# Fitting a helical minibinder to the loops of nicotinamidase

How do you hold on to a surface made almost entirely of loops? This site on nicotinamidase mixes prolines and aromatic rings with charged side chains and exposed backbone. A binder has to cover the greasy parts without stranding polar groups that would otherwise be content in water.

Here is the target: MNYLKNDLSVKSTDALIIVDVQNDFCYGGALPVPEGDQVIPVLNDYIRIFKNANAKIFATRDWHPPNHISFKAQGGPWPPHCVQDTEGAKFHPDLKLPSDAAIISKATDPRKEAYSGFDGTELADMLNKAGVKRLFVGGLATDYCVKNTVLDARKLGFPTVLLLDAVRGINAKPDDVKAAIAAMIQSGAEQATLEDFQETFEFPPTDDSDTEVLAKKPLIKADTKKRARMRPRGKYKRVRTEQ

And here is our starting design, a 94-residue minibinder: SSFREEIEEMFARLDELMAEAQRLMASDDGDDERAETLFVQIQFAMADIRQAVPDSSDPENEPEVQQARQQVAYYQQLLDELEDELAERQRRRQ

Folding the sequences together gives this model.
Amino acid sequence: MNYLKNDLSVKSTDALIIVDVQNDFCYGGALPVPEGDQVIPVLNDYIRIFKNANAKIFATRDWHPPNHISFKAQGGPWPPHCVQDTEGAKFHPDLKLPSDAAIISKATDPRKEAYSGFDGTELADMLNKAGVKRLFVGGLATDYCVKNTVLDARKLGFPTVLLLDAVRGINAKPDDVKAAIAAMIQSGAEQATLEDFQETFEFPPTDDSDTEVLAKKPLIKADTKKRARMRPRGKYKRVRTEQ
Amino acid sequence: SSFREEIEEMFARLDELMAEAQRLMASDDGDDERAETLFVQIQFAMADIRQAVPDSSDPENEPEVQQARQQVAYYQQLLDELEDELAERQRRRQ
Repeated sequence: MNYLKNDLSVKSTDALIIVDVQNDFCYGGALPVPEGDQVIPVLNDYIRIFKNANAKIFATRDWHPPNHISFKAQGGPWPPHCVQDTEGAKFHPDLKLPSDAAIISKATDPRKEAYSGFDGTELADMLNKAGVKRLFVGGLATDYCVKNTVLDARKLGFPTVLLLDAVRGINAKPDDVKAAIAAMIQSGAEQATLEDFQETFEFPPTDDSDTEVLAKKPLIKADTKKRARMRPRGKYKRVRTEQ
Repeated sequence: SSFREEIEEMFARLDELMAEAQRLMASDDGDDERAETLFVQIQFAMADIRQAVPDSSDPENEPEVQQARQQVAYYQQLLDELEDELAERQRRRQ
């Protein structure tokens, strides 16, 4: 069987959308996504690829006032998390966001919840104004904010690619993550991983030394994932500080 | 099919998660990472139930709404106790 290679090239009209990679959603946070930290080294590789292509980078964040309607004290379902100007709301320090990345704060109104990075934000307007033609989405959590961001992107007509190696989810119900991915694909989103990308600047097609260059890029999947698991966040020590 | 059926399925899943978390915590050699994963899954399952429980505006559902809220509160207490137990176990191992 001849397999047609899908070589993705990032264009300057593409955007990387990094969803909610914040301390409270990572190991040691108030609502930690299981193995959520593992998205970070993979997203850092995507950040490098998109920067090299002069593409746009957007990062969404939950940015709640302390009295947000979604919190238990206000009758909502969640413990306090991602409260404005707290450590929990900061992007994870190992996420290498460039200084020119656009930051999208969502759920800032105390009376309005927002899972999607588009909901009640300027994201759609900024993407259109920047001339963005295609979205690449990763982050946390697959079955909550990532799903809702991708579904909204598709409803708005953006060609959208889910970065399968750069998402982690909860699975509170069996197969929630699998169902979320299926719903995103059903909406017309495509899927990709780092292996699908061609780094044009690092792989000149006419150079007989291309094999050496490829051999010197050992960072593709395995090393990145191992490093993500080697960064503890005070997980065992911090759990009791919430009391 | 409605509120009652949806809530029963959600609590059945919550029961499964809680039972597994309790089994892991009863074992001295339990996997702490697995326990912490179960704890966060329990928190999200309770949050999903809280979102599905309507405000008490429909008198036909009032007894079931009250029972669901009491059950979520009970599971929250159990989770808090398991989290306290894990933190104490980790402290003793240090």

Every structure and outcome you will meet is a computed prediction, not a measurement. The binder presents mainly its second helix to the site. We compare each variant with the working design, the best one up to that point.

## 1. F44M

We begin on that second helix. The binder's F44 rests among the target's L31, W78, Y144 and I170, and we exchange it for methionine.

Seemingly, the affinity is far lower than the working design's, as predicted. No reliable bound arrangement emerges, so we cannot inspect new contacts. Perhaps a flexible chain cannot replace a broad, rigid ring. We keep F44.

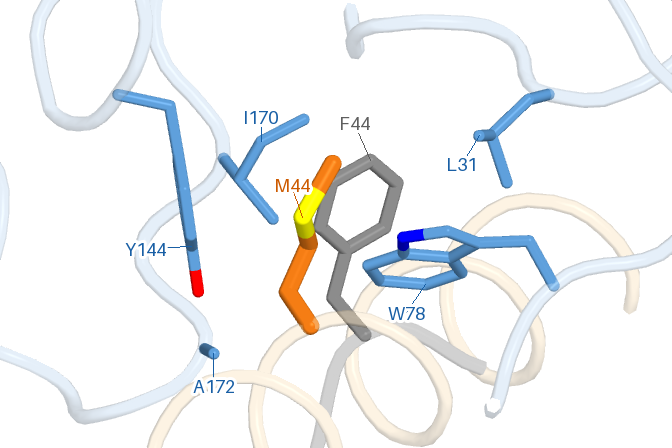
F44M near target L31, W78, Y144 and I170, with the old side chain gray, the new one orange and the target's residues blue. These views use one predicted model apiece and draw its polar contacts as dashes; the text goes by what most predictions agree on, which may be fewer bonds.

## 2. F44L

Now we give that same cluster of target residues a branched leucine in place of the binder's phenylalanine.

The predicted call is a large loss of binding, again with no trustworthy placement. Both replacements are hydrophobic, which suggests that greasiness alone is not enough here. F44 stays.

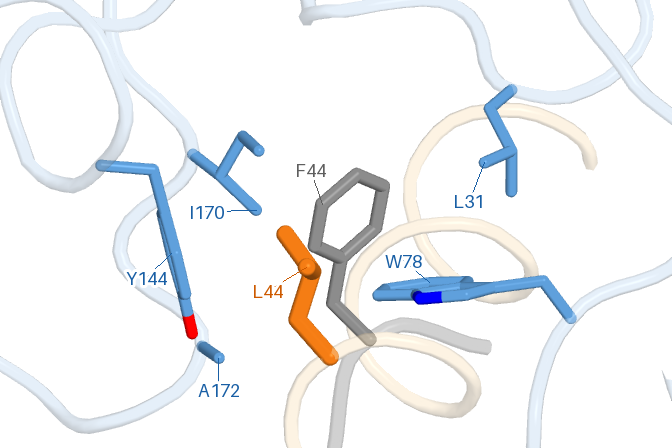
F44L beside target L31, W78, Y144 and I170.

## 3. Q51M

Further along the helix, the binder's Q51 hydrogen-bonds to the target's Y115. We make it methionine.

This variant is predicted to bind about as well as the working design. Methionine lies against Y115, so a nonpolar contact may simply compensate for the lost hydrogen bond. We leave Q51 in place.

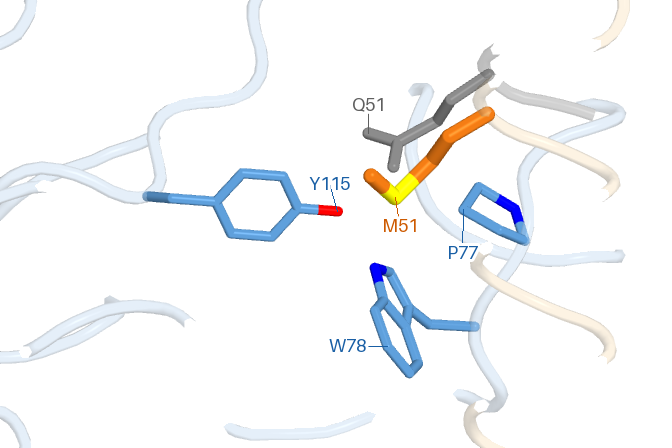
Q51M with target P77, W78 and Y115.

## 4. Q43N

The binder's Q43 leans on the target's P79. Asparagine keeps the amide but shortens the side chain by one carbon.

Following Q43N, the modelled complex is much less stable, and the binder's position becomes uncertain. We can only guess that the shorter side chain fails to reach the target's loop. We retain glutamine.

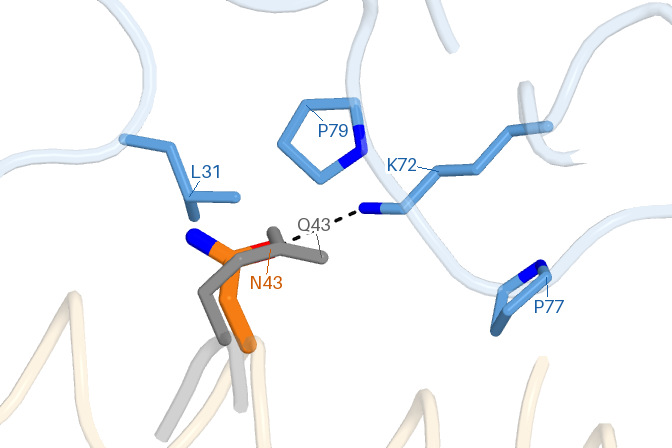
Q43N near target K72, P77 and P79.

## 5. E36V

Near the start of the second helix, the binder's E36 just grazes the target's Y27. We substitute valine.

The predicted affinity is higher. Valine makes only glancing contact with the target's P32, so the contacts explain little. Removing a charge beside a nonpolar patch may be what helps. E36V enters the working design.

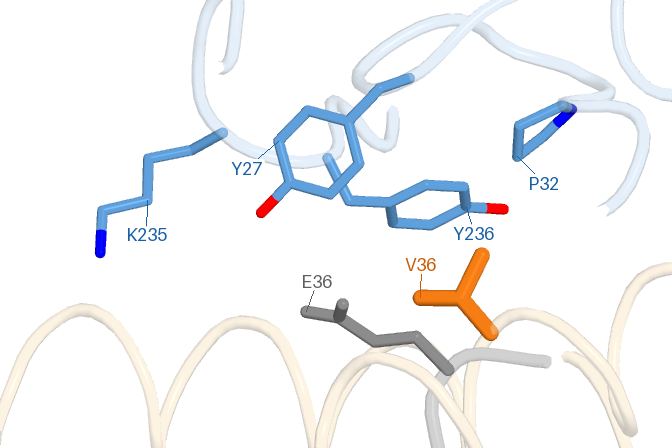
E36V with target Y27 and P32.

## 6. A45N

The binder's A45 is only just within reach of the target's A172. We try asparagine, which is larger and polar.

The prediction is essentially no change in binding. Asparagine does settle against A172 and hydrogen-bond to its backbone, but that bond may only repay the cost of taking the amide out of water. We do not adopt it.

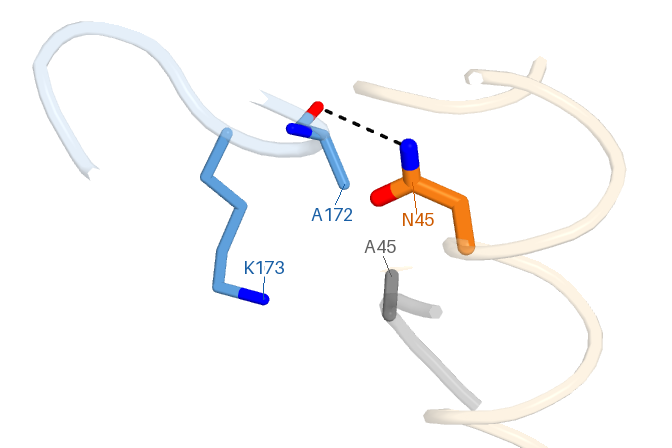
A45N beside target A172 and K173.

## 7. Q41M

The binder's Q41 hydrogen-bonds to the backbone of the target's I170 and N171, and lies against N171 and A172. Here we put methionine.

This variant is a weaker binder in the prediction. Only the contact with A172 survives. Methionine cannot stand in for the amide, so the target's backbone is probably left without a good partner. Q41 stays.

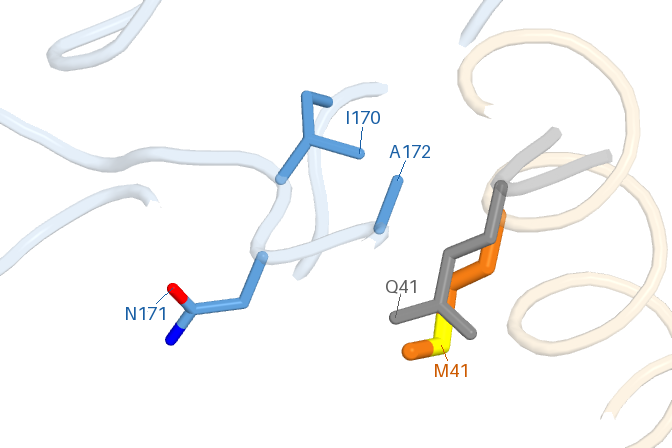
Q41M with target I170, N171 and A172.

## 8. A45L

We return to the binder's A45, with its faint touch on the target's A172, and introduce leucine.

Following A45L, the computed complex is more stable. Leucine reaches the target's K173. Remember that lysine has a long hydrocarbon stem beneath its charge; covering that plausibly pays better than the hydrogen bond asparagine offered. We carry A45L forward with E36V.

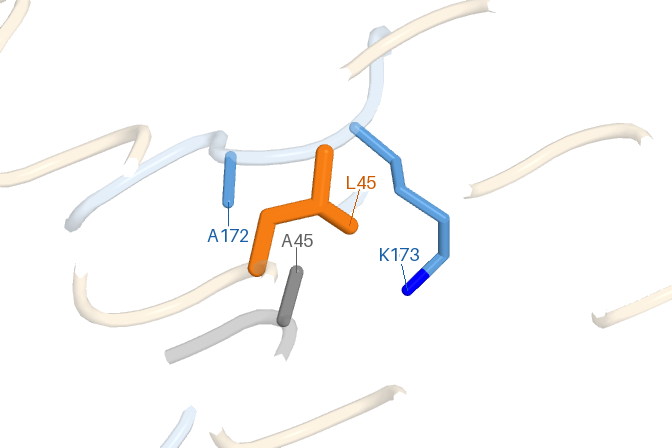
A45L beside target A172 and K173.

## 9. F44S

The binder's F44 still sits among the target's L31, W78, Y144 and I170. We shrink it to serine.

The expected affinity falls steeply. Serine touches W78 and I170 but loses L31 and Y144, and the binder's D48 stops resting against Y144 too. Removing the ring probably leaves a gap that unsettles its neighbors. We keep F44.

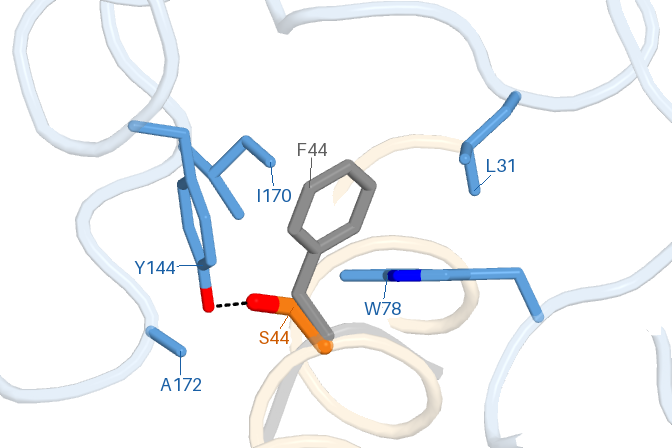
F44S among target L31, W78, Y144 and I170.

## 10. F44M

With V36 and L45 now in the binder, we again replace F44, in its nonpolar cluster, with methionine.

The predicted call is a severe drop in binding, with no dependable bound structure. The gains elsewhere apparently cannot make up for the ring, and the working design stands.

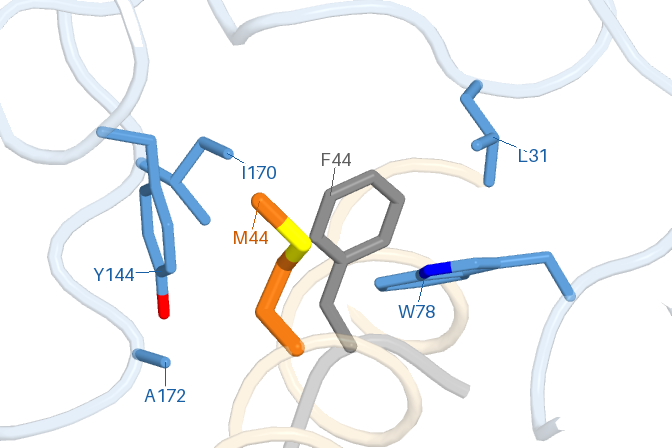
F44M near target L31, W78, Y144 and I170.

## 11. F44H

What about another ring? Histidine replaces the binder's F44 against the target's L31, W78, Y144 and I170.

This variant is predicted to be a weaker binder, though the loss is smaller than with serine. Histidine keeps all those neighbors, so their identity does not explain the decline. Its flat shape probably suits the site, while its smaller, more polar ring fills it less well. F44 remains.

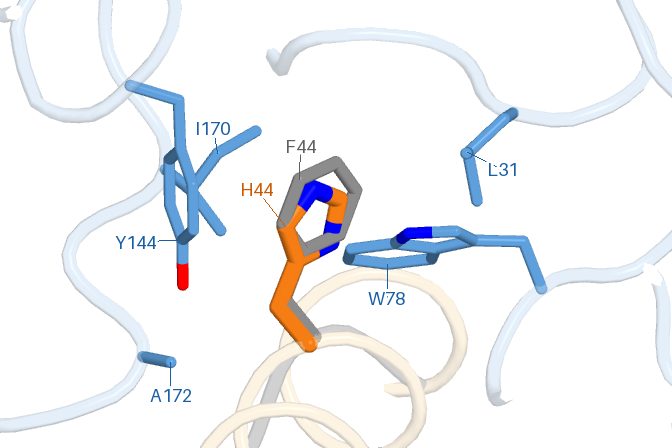
F44H among target L31, W78, Y144 and I170.

## 12. V40T

One turn earlier, the binder's V40 sits against the target's P32 and I170. Threonine offers nearly the same shape with a hydroxyl.

Following V40T, the modelled complex is about equally stable. Threonine keeps those contacts and hydrogen-bonds to the backbone of P32. Meanwhile, the binder's V36 meets the target's Y27, and the binder's D48 loses its packing with the target's Y144. These changes seem to cancel, and we stay with valine.

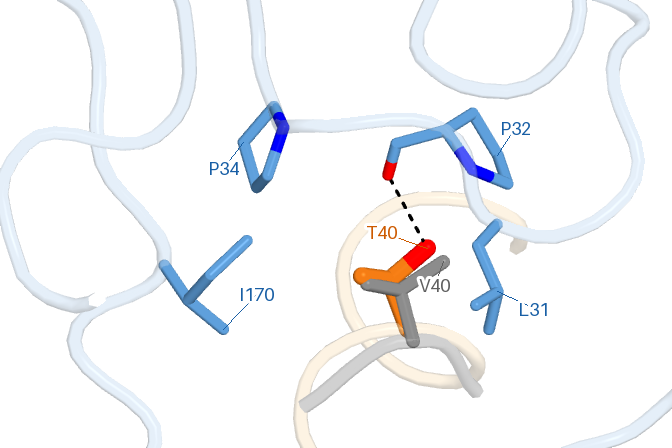
V40T with target L31, P32 and I170.

## 13. V40M

Next, the binder's compact V40, beside the target's P32 and I170, becomes a longer methionine.

The predicted affinity is lower. Methionine keeps P32 but trades I170 for the target's L31. Since threonine is tolerated, I would infer that a short, branched shape matters more here than added hydrophobic surface. We keep V40.

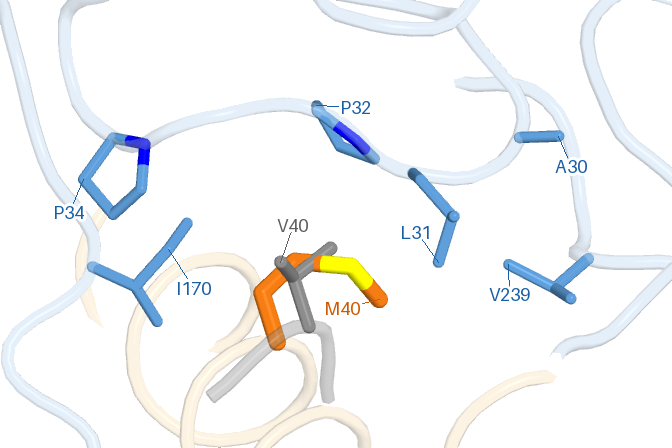
V40M with target L31, P32 and I170.

## 14. Q43H

In the working design, the binder's Q43 hydrogen-bonds to the target's K72 and the backbone of P77, and contacts W78 and P79. We change it to histidine.

The predicted call is enhanced binding. Histidine gives up K72, preserves the rest and adds the target's L31. Nearby, the binder's V40 also gains L31, and its R50 gains the target's G76. The ring seems to combine good packing with a backbone hydrogen bond, at a reach asparagine may lack. Q43H joins the working design.

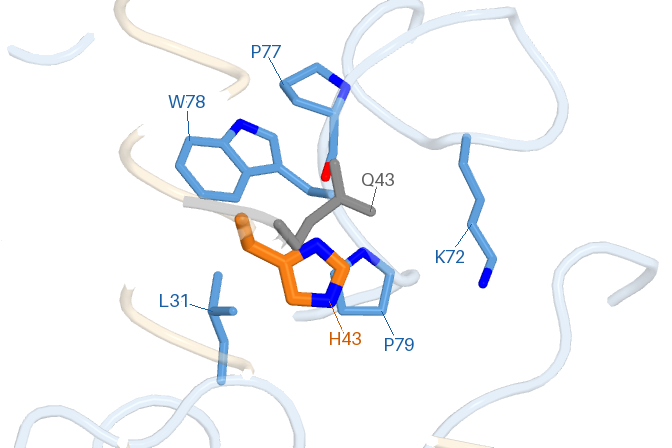
Q43H with target L31, K72, P77, W78 and P79.

## 15. V40T

With H43 in place, the binder's V40 touches the target's L31 and P32. We try threonine in this setting.

The variant is no different, to speak of, in predicted binding. Threonine hydrogen-bonds to the backbone of P32 and rests on the target's I170 rather than L31. It looks like another even trade, so valine stays.

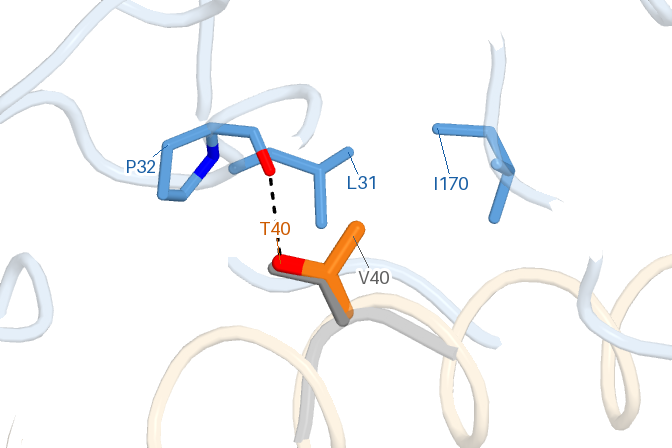
V40T beside target L31, P32 and I170.

## 16. F44M

In this same background, methionine replaces the binder's F44, still surrounded by the target's L31, W78, Y144 and I170.

Following F44M, the computed complex is less stable, although less drastically than before. This time we get a structure: methionine reaches W78, Y144 and I170 but misses L31. The binder's R13 also loses the target's K173, and its R50 loses the target's G76. H43 may help hold the binder in place, but the site still appears to need phenylalanine's breadth. We keep it.

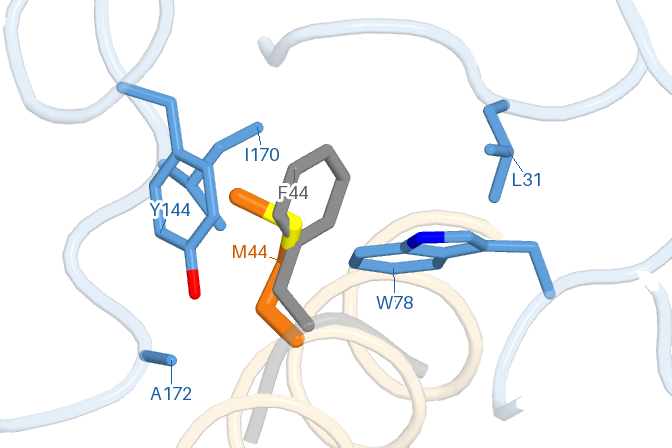
F44M among target L31, W78, Y144 and I170.

## 17. D84H

Over on the third helix, the binder's D84 has no persistent contact with the target. We make it histidine.

The predicted affinity is about the same. Histidine finds no steady partner either, so the position probably lies outside the interface. We leave D84 alone.

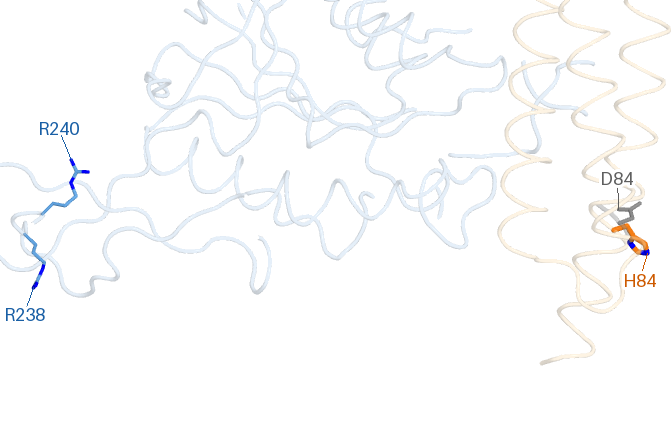
D84H with target R238 and R240.

## What this target asks of a binder

The best design overall carries E36V, Q43H and A45L. It is predicted to bind far better than the start, with a confidently modelled interface.

Its sequence is: SSFREEIEEMFARLDELMAEAQRLMASDDGDDERAVTLFVQIHFLMADIRQAVPDSSDPENEPEVQQARQQVAYYQQLLDELEDELAERQRRRQ

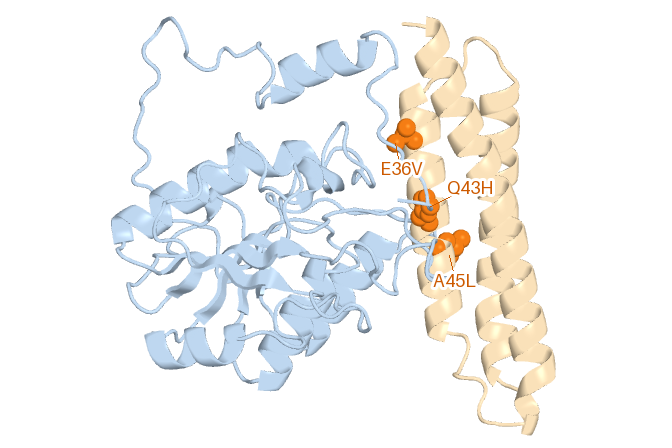
The whole final complex, with the target pale blue, the binder pale orange and the side chains that differ from the start as orange spheres.

The predictions favor a large, nonpolar aromatic ring at binder position 44, amid the target's L31, W78, Y144 and I170. Beside it, they favor histidine at 43 and glutamine at 41, each hydrogen-bonding to loop backbone. Binder position 40 suits a short, branched side chain, while the flanks prefer nonpolar ones: valine at 36 near the target's P32, and leucine at 45 against its K173.

Other contacts surround this core, although no variant tests them. The binder's D48 engages the target's Y144 and K173 despite the like charge of its D176 nearby. The binder's R13 and R50 hydrogen-bond to target backbone, and its D80 and E83 form salt bridges with the target's K72.

By these predictions, you should avoid replacing the ring at binder position 44, shortening 43, lengthening 40 or removing the amide at 41. And do not expect a new hydrogen bond to pay automatically: at both 40 and 45, adding one leaves predicted binding about where it was.